An exposed phenylalanine, flanked by lysine and arginine side chains, marks the binding site on the ribonuclease P protein component of Haemophilus influenzae. All structures and outcomes here are computed, and none comes from a measurement.

Target sequence: MVKLNFSRELRLLTPIQFKNVFEQPFRASTPEITILARKNNLEHPRLGLTVAKKHLKRAHERNRIKRLVRESFRLSQHRLPAYDFVFVAKNGIGKLDNSAFAQILEKLWQRHIRLAQKS

Starting binder, a 72-residue miniprotein: EDDEEDFAIMLEILLAILEELEEGSKEYREAARAGERIAEFIEERIKKLDKRTTKVLREILKILIIYFANLQ

Here is the predicted structure of the unmutated complex.
């Protein structure tokens, strides 16, 4: 049984991964969300999440955002290129309901898929 | 421009890492708080910084992100 590694897979970026993502990443943004991406040397994508308190002061709100992004990523992983993705929450993210959030994430995933195909 | 936006995003990432570390670690709580104050100070002044200073701070931010991410 392999469920013991699920939480380690959700910790998708090590210090080396963060260094690589800052080396000319692809960027896709809306006013509320930026997703950075950089090709990795694996055969699957990875996800890092950041949600600063200044955007959502309550911990349960930040955890809701993290859950929505992880679920979207998990469902999309077989379509996503072998890139390291970093999700960055911005102002206004807390106003998004689940449907709007999902639509924005799908748009940003598609943008990164297109950018990866052109590189 | 792209350099300013990249710098602002790096500050967002660093701040989130430090806040999570502060909440999850007694050992590193004070260092995380100090880092948060430094990141906030820089963020308030980002538009007043010259390009040379911004370039240096960007490299320092990379080092800080890597360091604090590794403590988790």

That phenylalanine is the target's Phe22, contacted by Ile13 from the binder's first helix and by Lys62 and Ile65 from its third. The first helix also crosses the target's strands, while the third reaches the target's Pro15 and Phe18. Around this nonpolar area, binder acids form salt bridges with target residues: Asp6 with Arg27, Glu12 and Glu43 with Lys54, and Glu23 with Lys53 and Arg62.

## Mutant 1

Problem: What does E12H/E43Y do in the binder's first and second helices?

Solution: It is expected to reduce affinity sharply relative to the starting design, which remains the running best. Both glutamates pair with the target's Lys54, and Glu12 also hydrogen-bonds to its His55. The mutant cannot be placed reliably, plausibly because neither new side chain offers this basic patch a negative charge.

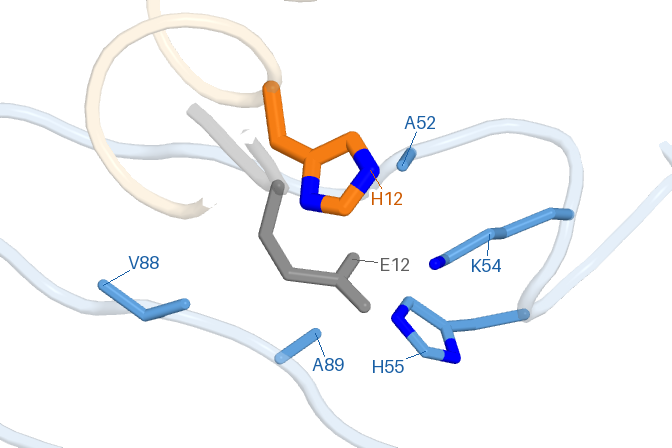
E12H near target Lys54 and His55, with the old side chain gray, the new one orange and target residues blue. Throughout, dashed lines are the polar contacts of just the one model drawn; the text goes by what most predictions agree on, which may be fewer bonds.

## Mutant 2

Problem: How does I9Y/Q72K, in the first helix and at the binder's tail, fare?

Solution: The modelled interface deteriorates badly, and no dependable binding mode emerges. Binder Ile9 rests against target Arg27, Thr34 and Val88, whereas Gln72 has no lasting contact. Crowding by the tyrosine ring is the likelier cause, though the replacements are not separated.

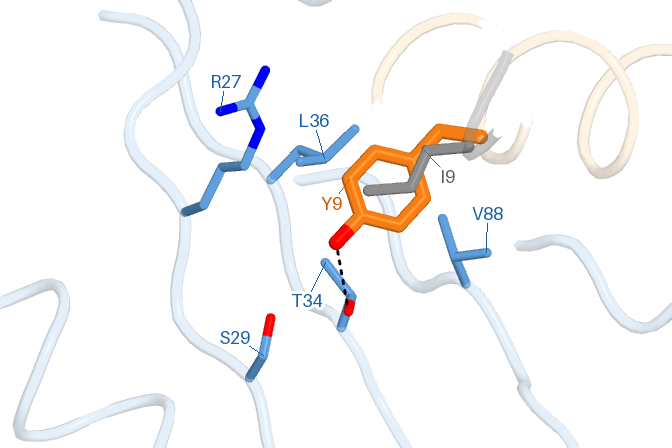
I9Y beside target Arg27, Thr34, Leu36 and Val88.

## Mutant 3

Problem: What follows from D6E/M10Y, a turn apart on the first helix?

Solution: The modelled interface improves, and this mutant becomes the running best. Binder Met10 only grazes target Phe22, but Tyr10 lies against it. Meanwhile, Asp6's salt bridge to target Arg27 gives way to a glancing contact from Glu6. The added aromatic packing may outweigh that loss, but the gain belongs to the pair.

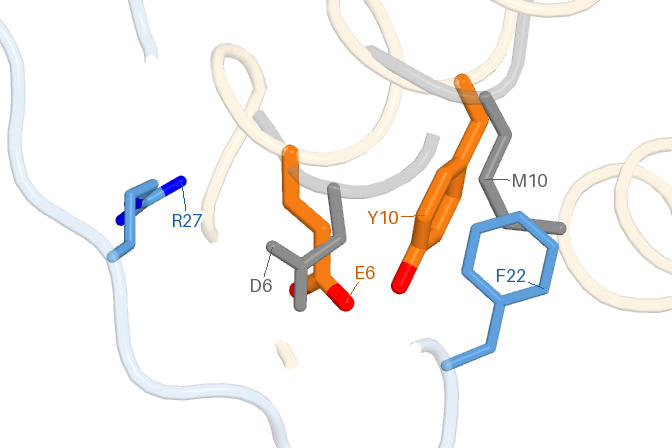
M10Y and D6E with target Phe22 and Arg27.

## Mutant 4

Problem: What happens with I9V/K62Q, in the first and third helices?

Solution: These replacements are expected to reduce affinity and are not kept. In the running best, Ile9 touches target Thr34, and Val9 reaches Leu36 and Val88 as well. Binder Gln62 stays against target Phe22, as the lysine does. The contacts do not explain the decline.

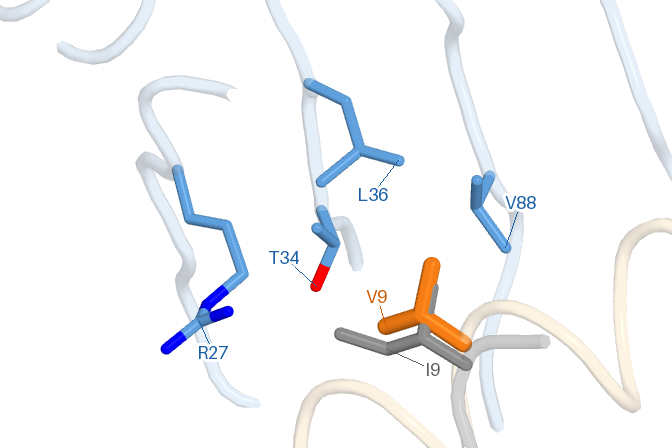
I9V among target Arg27, Thr34, Leu36 and Val88.

## Mutant 5

Problem: How does the binder respond to E43P/K62Q?

Solution: Predicted affinity falls steeply, with the binder's position left uncertain. Proline cannot keep Glu43's salt bridge to target Lys54 and, lacking a backbone amide hydrogen, may distort the second helix. Its effect is entangled with the replacement of binder Lys62 beside target Phe22.

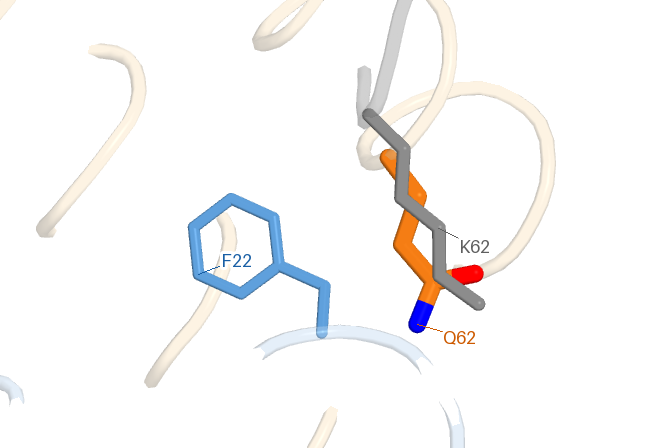
K62Q next to target Phe22.

## Mutant 6

Problem: What is the effect of D3N/K62G?

Solution: The modelled interface deteriorates severely, leaving no trustworthy arrangement. Binder Asp3 has no regular partner, but Lys62 leans on target Phe22. Glycine has no side chain to cover that ring and tends to loosen helices, which makes it the stronger suspect.

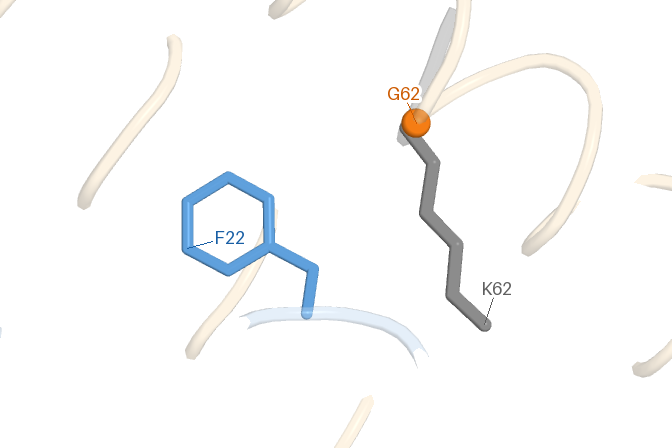
K62G alongside target Phe22.

## Mutant 7

Problem: Where does E5S/E12V, on the first helix, take the design?

Solution: A large loss of affinity is expected. Binder Glu5 merely brushes the target, while Glu12 engages target Lys54, His55 and Val88. The mutant has no convincing placement, perhaps because valine's side chain offers neither charge nor hydrogen bonding, and because removing both acids weakens attraction to a basic surface.

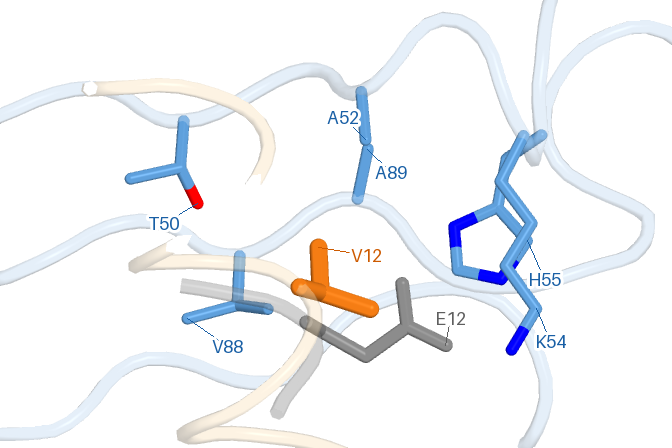
E12V near target Lys54, His55 and Val88.

## Mutant 8

Problem: What comes of Y10W/E12Q, a larger ring and an amide?

Solution: The pair is expected to reduce affinity. Binder Trp10 keeps target Phe22 and adds Leu36. Binder Gln12 retains the hydrogen bond to target His55 but loses the Lys54 salt bridge and the packing against His55 and Val88. Those losses may outweigh the larger ring's reach, although tryptophan could carry its own cost.

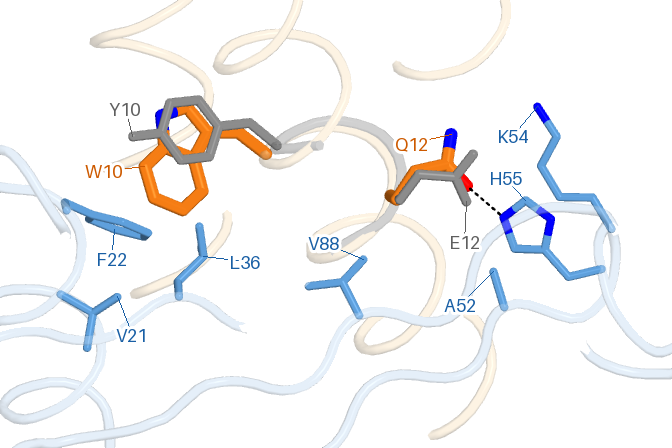
E12Q and Y10W with target Phe22, Leu36, Lys54 and His55.

## Mutant 9

Problem: How does E19Q/K62M, which removes opposite charges, compare with the running best?

Solution: The modelled interface deteriorates. Binder Gln19 still hydrogen-bonds to the backbone of target Lys53 but no longer touches Ala52, and Met62 remains on target Phe22. Elsewhere, binder Ile65 loses target Phe18 and binder Ile66 loses target Pro15, suggesting that the third helix sits less snugly.

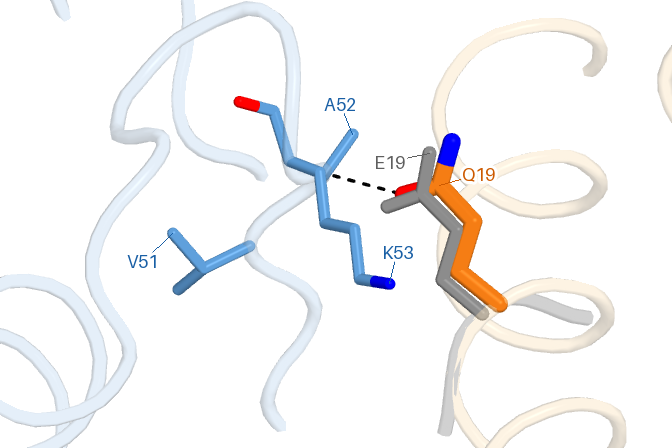
E19Q beside target Val51, Ala52 and Lys53.

## Mutant 10

Problem: What does E6Q/A16M do along the first helix?

Solution: It is expected to reduce affinity greatly, and no reliable complex results. Binder Glu6 only skims target Arg27, whereas Ala16's methyl group nestles against target Thr50, Val51 and Ala52. Methionine probably needs more room than this close approach allows, though the lost charge may contribute.

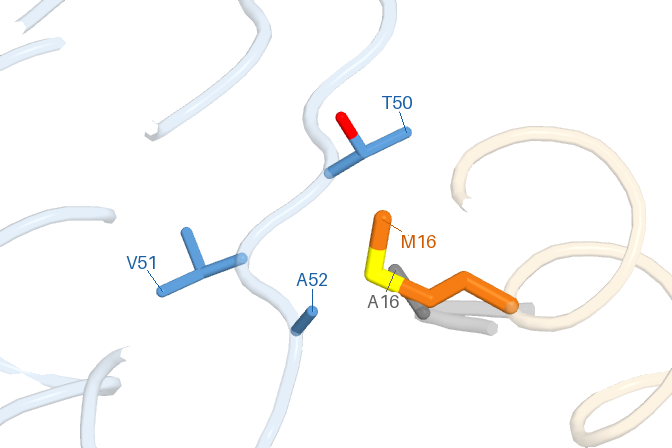
A16M facing target Thr50, Val51 and Ala52.

## Mutant 11

Problem: What about A16E/E19N, on neighbouring turns of that helix?

Solution: Here the modelled interface deteriorates drastically, and the new contacts cannot be read with confidence. Glutamate brings bulk and charge into Ala16's snug spot, a plausible source of trouble. Asparagine might also disturb the hydrogen bond that binder Glu19 makes to the backbone of target Lys53.

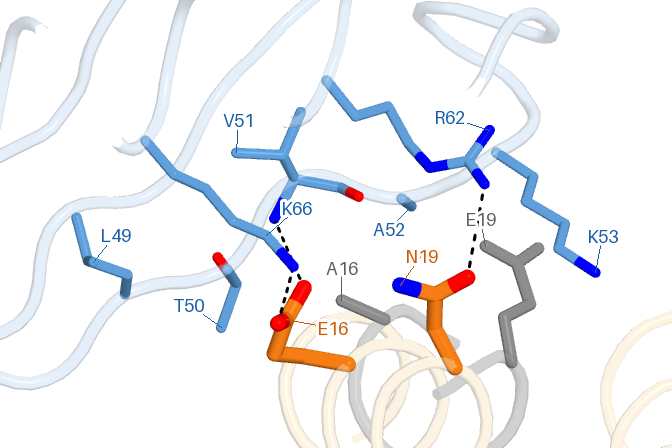
A16E and E19N with target Thr50, Ala52, Lys53 and Arg62.

## Mutant 12

Problem: How does Y10N/E19M turn out?

Solution: Expected affinity is much lower, and the binder finds no well-defined position. Asparagine cannot reproduce Tyr10's ring contact with target Phe22, and methionine is a poor substitute for Glu19 in hydrogen bonding to the target's Lys53 backbone. Either loss could be responsible.

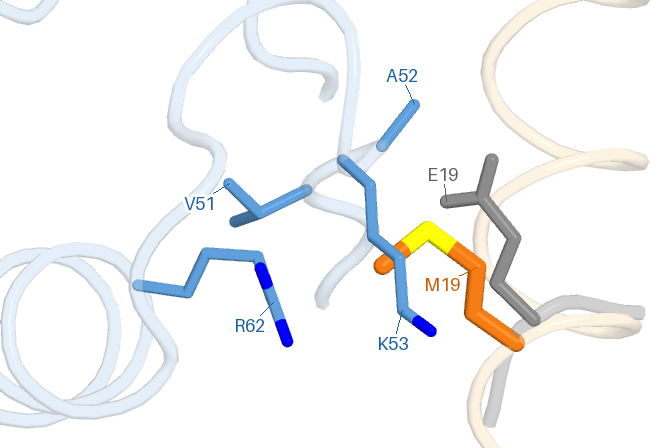
E19M, laid onto the earlier design's pose, near target Ala52, Lys53 and Arg62.

## Mutant 13

Problem: What results from I13K/E43D, in the first and second helices?

Solution: The modelled interface deteriorates greatly, with no credible docking. Binder Ile13 sits among target Phe22, Thr50 and Val88, where burying a lysine's charge would probably be costly. The shorter Asp43 might also struggle to preserve the salt bridge to target Lys54.

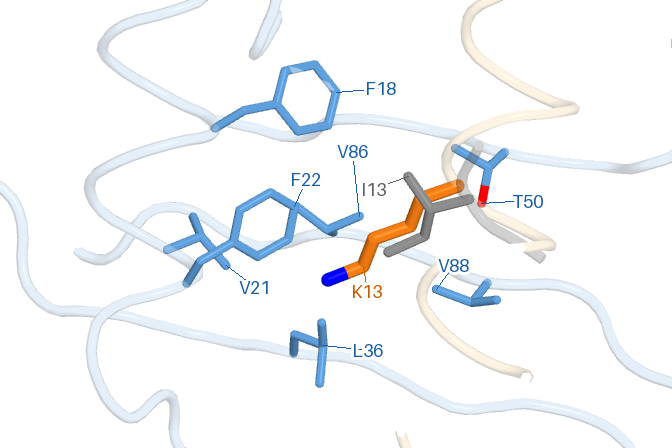
I13K, laid onto the earlier design's pose, among target Phe22, Thr50 and Val88.

## Mutant 14

Problem: What happens when E19D/A69M shortens one side chain and lengthens another?

Solution: The combination is expected to enhance affinity greatly and becomes the running best. Binder Asp19 lets go of target Ala52 but keeps the packing and backbone hydrogen bond at Lys53. On the third helix, Ala69 touches only target Phe18, while Met69 also covers Pro15, plausibly filling out this nonpolar patch.

Elsewhere, binder Glu6 gains a salt bridge to target Arg27, and Ile9 gains contact with target Arg27 and Leu36. In exchange, binder Ile13 loses target Thr50, Ile65 loses target Phe18, and Glu20 loses its salt bridge to target Lys66. The binder seems to resettle, and neither replacement can take sole credit.

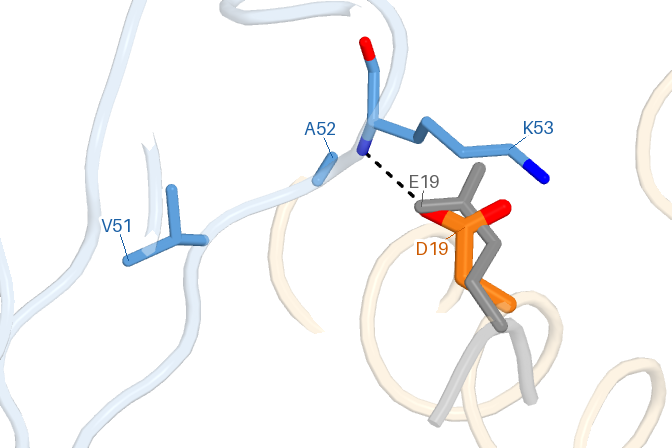
E19D next to target Val51, Ala52 and Lys53.

## Mutant 15

Problem: How does the new running best take A16M/I65F?

Solution: Its modelled interface deteriorates sharply, and its placement becomes unreliable. Binder Ala16 fits against target Thr50 and Ala52, and Ile65 against target Phe22. Both replacements add bulk. The resemblance to mutants 10 and 11 suggests little room at position 16, though Phe65 may crowd the interface too.

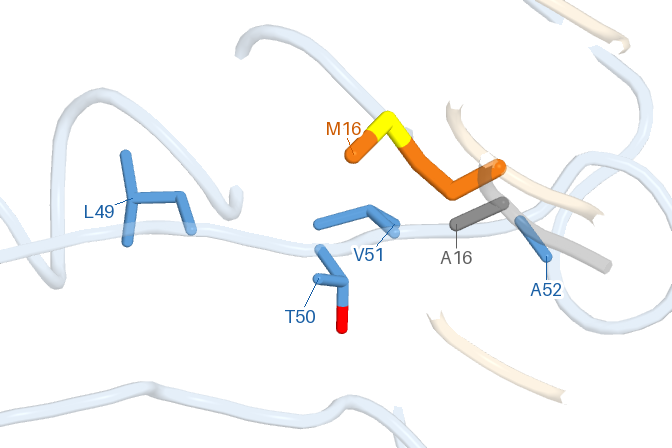
A16M beside target Leu49, Thr50, Val51 and Ala52.

## Mutant 16

Problem: What does trimming the first helix's side chains with I9V/E12D bring?

Solution: The modelled interface improves, so both replacements are carried forward. Binder Val9 keeps target Thr34 and Leu36 but leaves Arg27. Binder Asp12 still hydrogen-bonds to and rests against target His55, while giving up Val88 and the Lys54 salt bridge. These losses do not account for the gain. Since I9V also appears in the unfavorable mutant 4, valine cannot be called beneficial by itself.

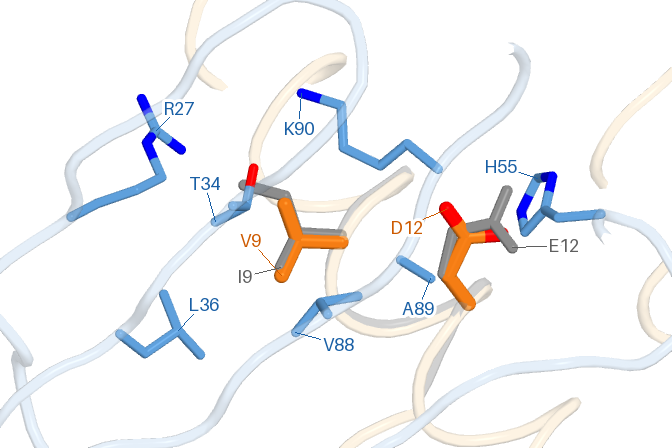
E12D and I9V with target Thr34, Leu36, His55 and Val88.

## Mutant 17

Problem: What is the outcome of I38V/I66V, in the second and third helices?

Solution: Predicted affinity is essentially unchanged, and the running best stays. Binder position 38 has no persistent target contact in either form. Binder Ile66 touches target Pro15, Phe18, Lys19 and Phe22, whereas Val66 keeps only Lys19. A new contact between binder Ala16 and target Val51 may partly compensate.

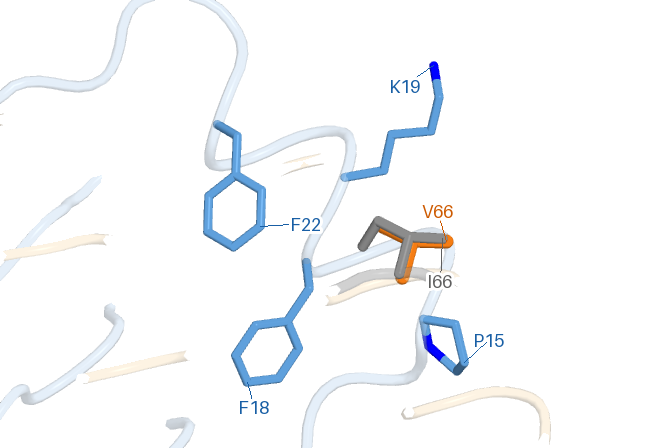
I66V near target Pro15, Phe18, Lys19 and Phe22.

## What this target wants

The overall best is mutant 16, which carries D6E/I9V/M10Y/E12D/E19D/A69M and is predicted to bind far better than the starting design.

Final sequence: EDDEEEFAVYLDILLAILDELEEGSKEYREAARAGERIAEFIEERIKKLDKRTTKVLREILKILIIYFMNLQ

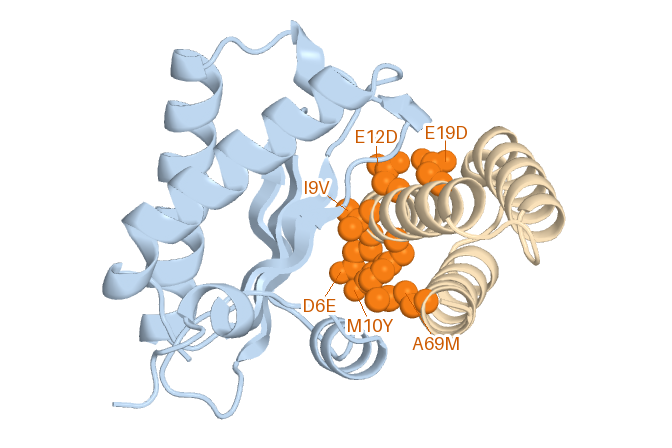
The whole final complex, with the target pale blue, the binder pale orange and side chains that differ from the start as orange spheres.

The predictions favor a binder that surrounds target Phe22 with an aromatic Tyr10, nonpolar Ile13 and Ile65, and Lys62, which in the final model also hydrogen-bonds to that residue's backbone. Binder Met69 extends the cover to target Pro15 and Phe18, and position 66 accepts isoleucine or valine. Against the target's strands, compact side chains are favored: valine or isoleucine at binder position 9 and alanine at 16.

Around the rim, the predictions favor acids. The binder's short Asp12 and Asp19 hydrogen-bond to target His55 and the Lys53 backbone, respectively. Binder Asp2, Glu5 and Glu6 pair with target Arg27, Glu23 with target Lys53 and Arg62, and Glu43 with target Lys54.

Because replacements come in pairs throughout, advice on single positions is an inference. The modelled outcomes argue against bulk at binder positions 9 and 16, a charge at 13, and removal of the ring at 10, the lysine at 62 or the acids at 12, 19 and 43. They also disfavor putting proline or glycine where the helices meet the target.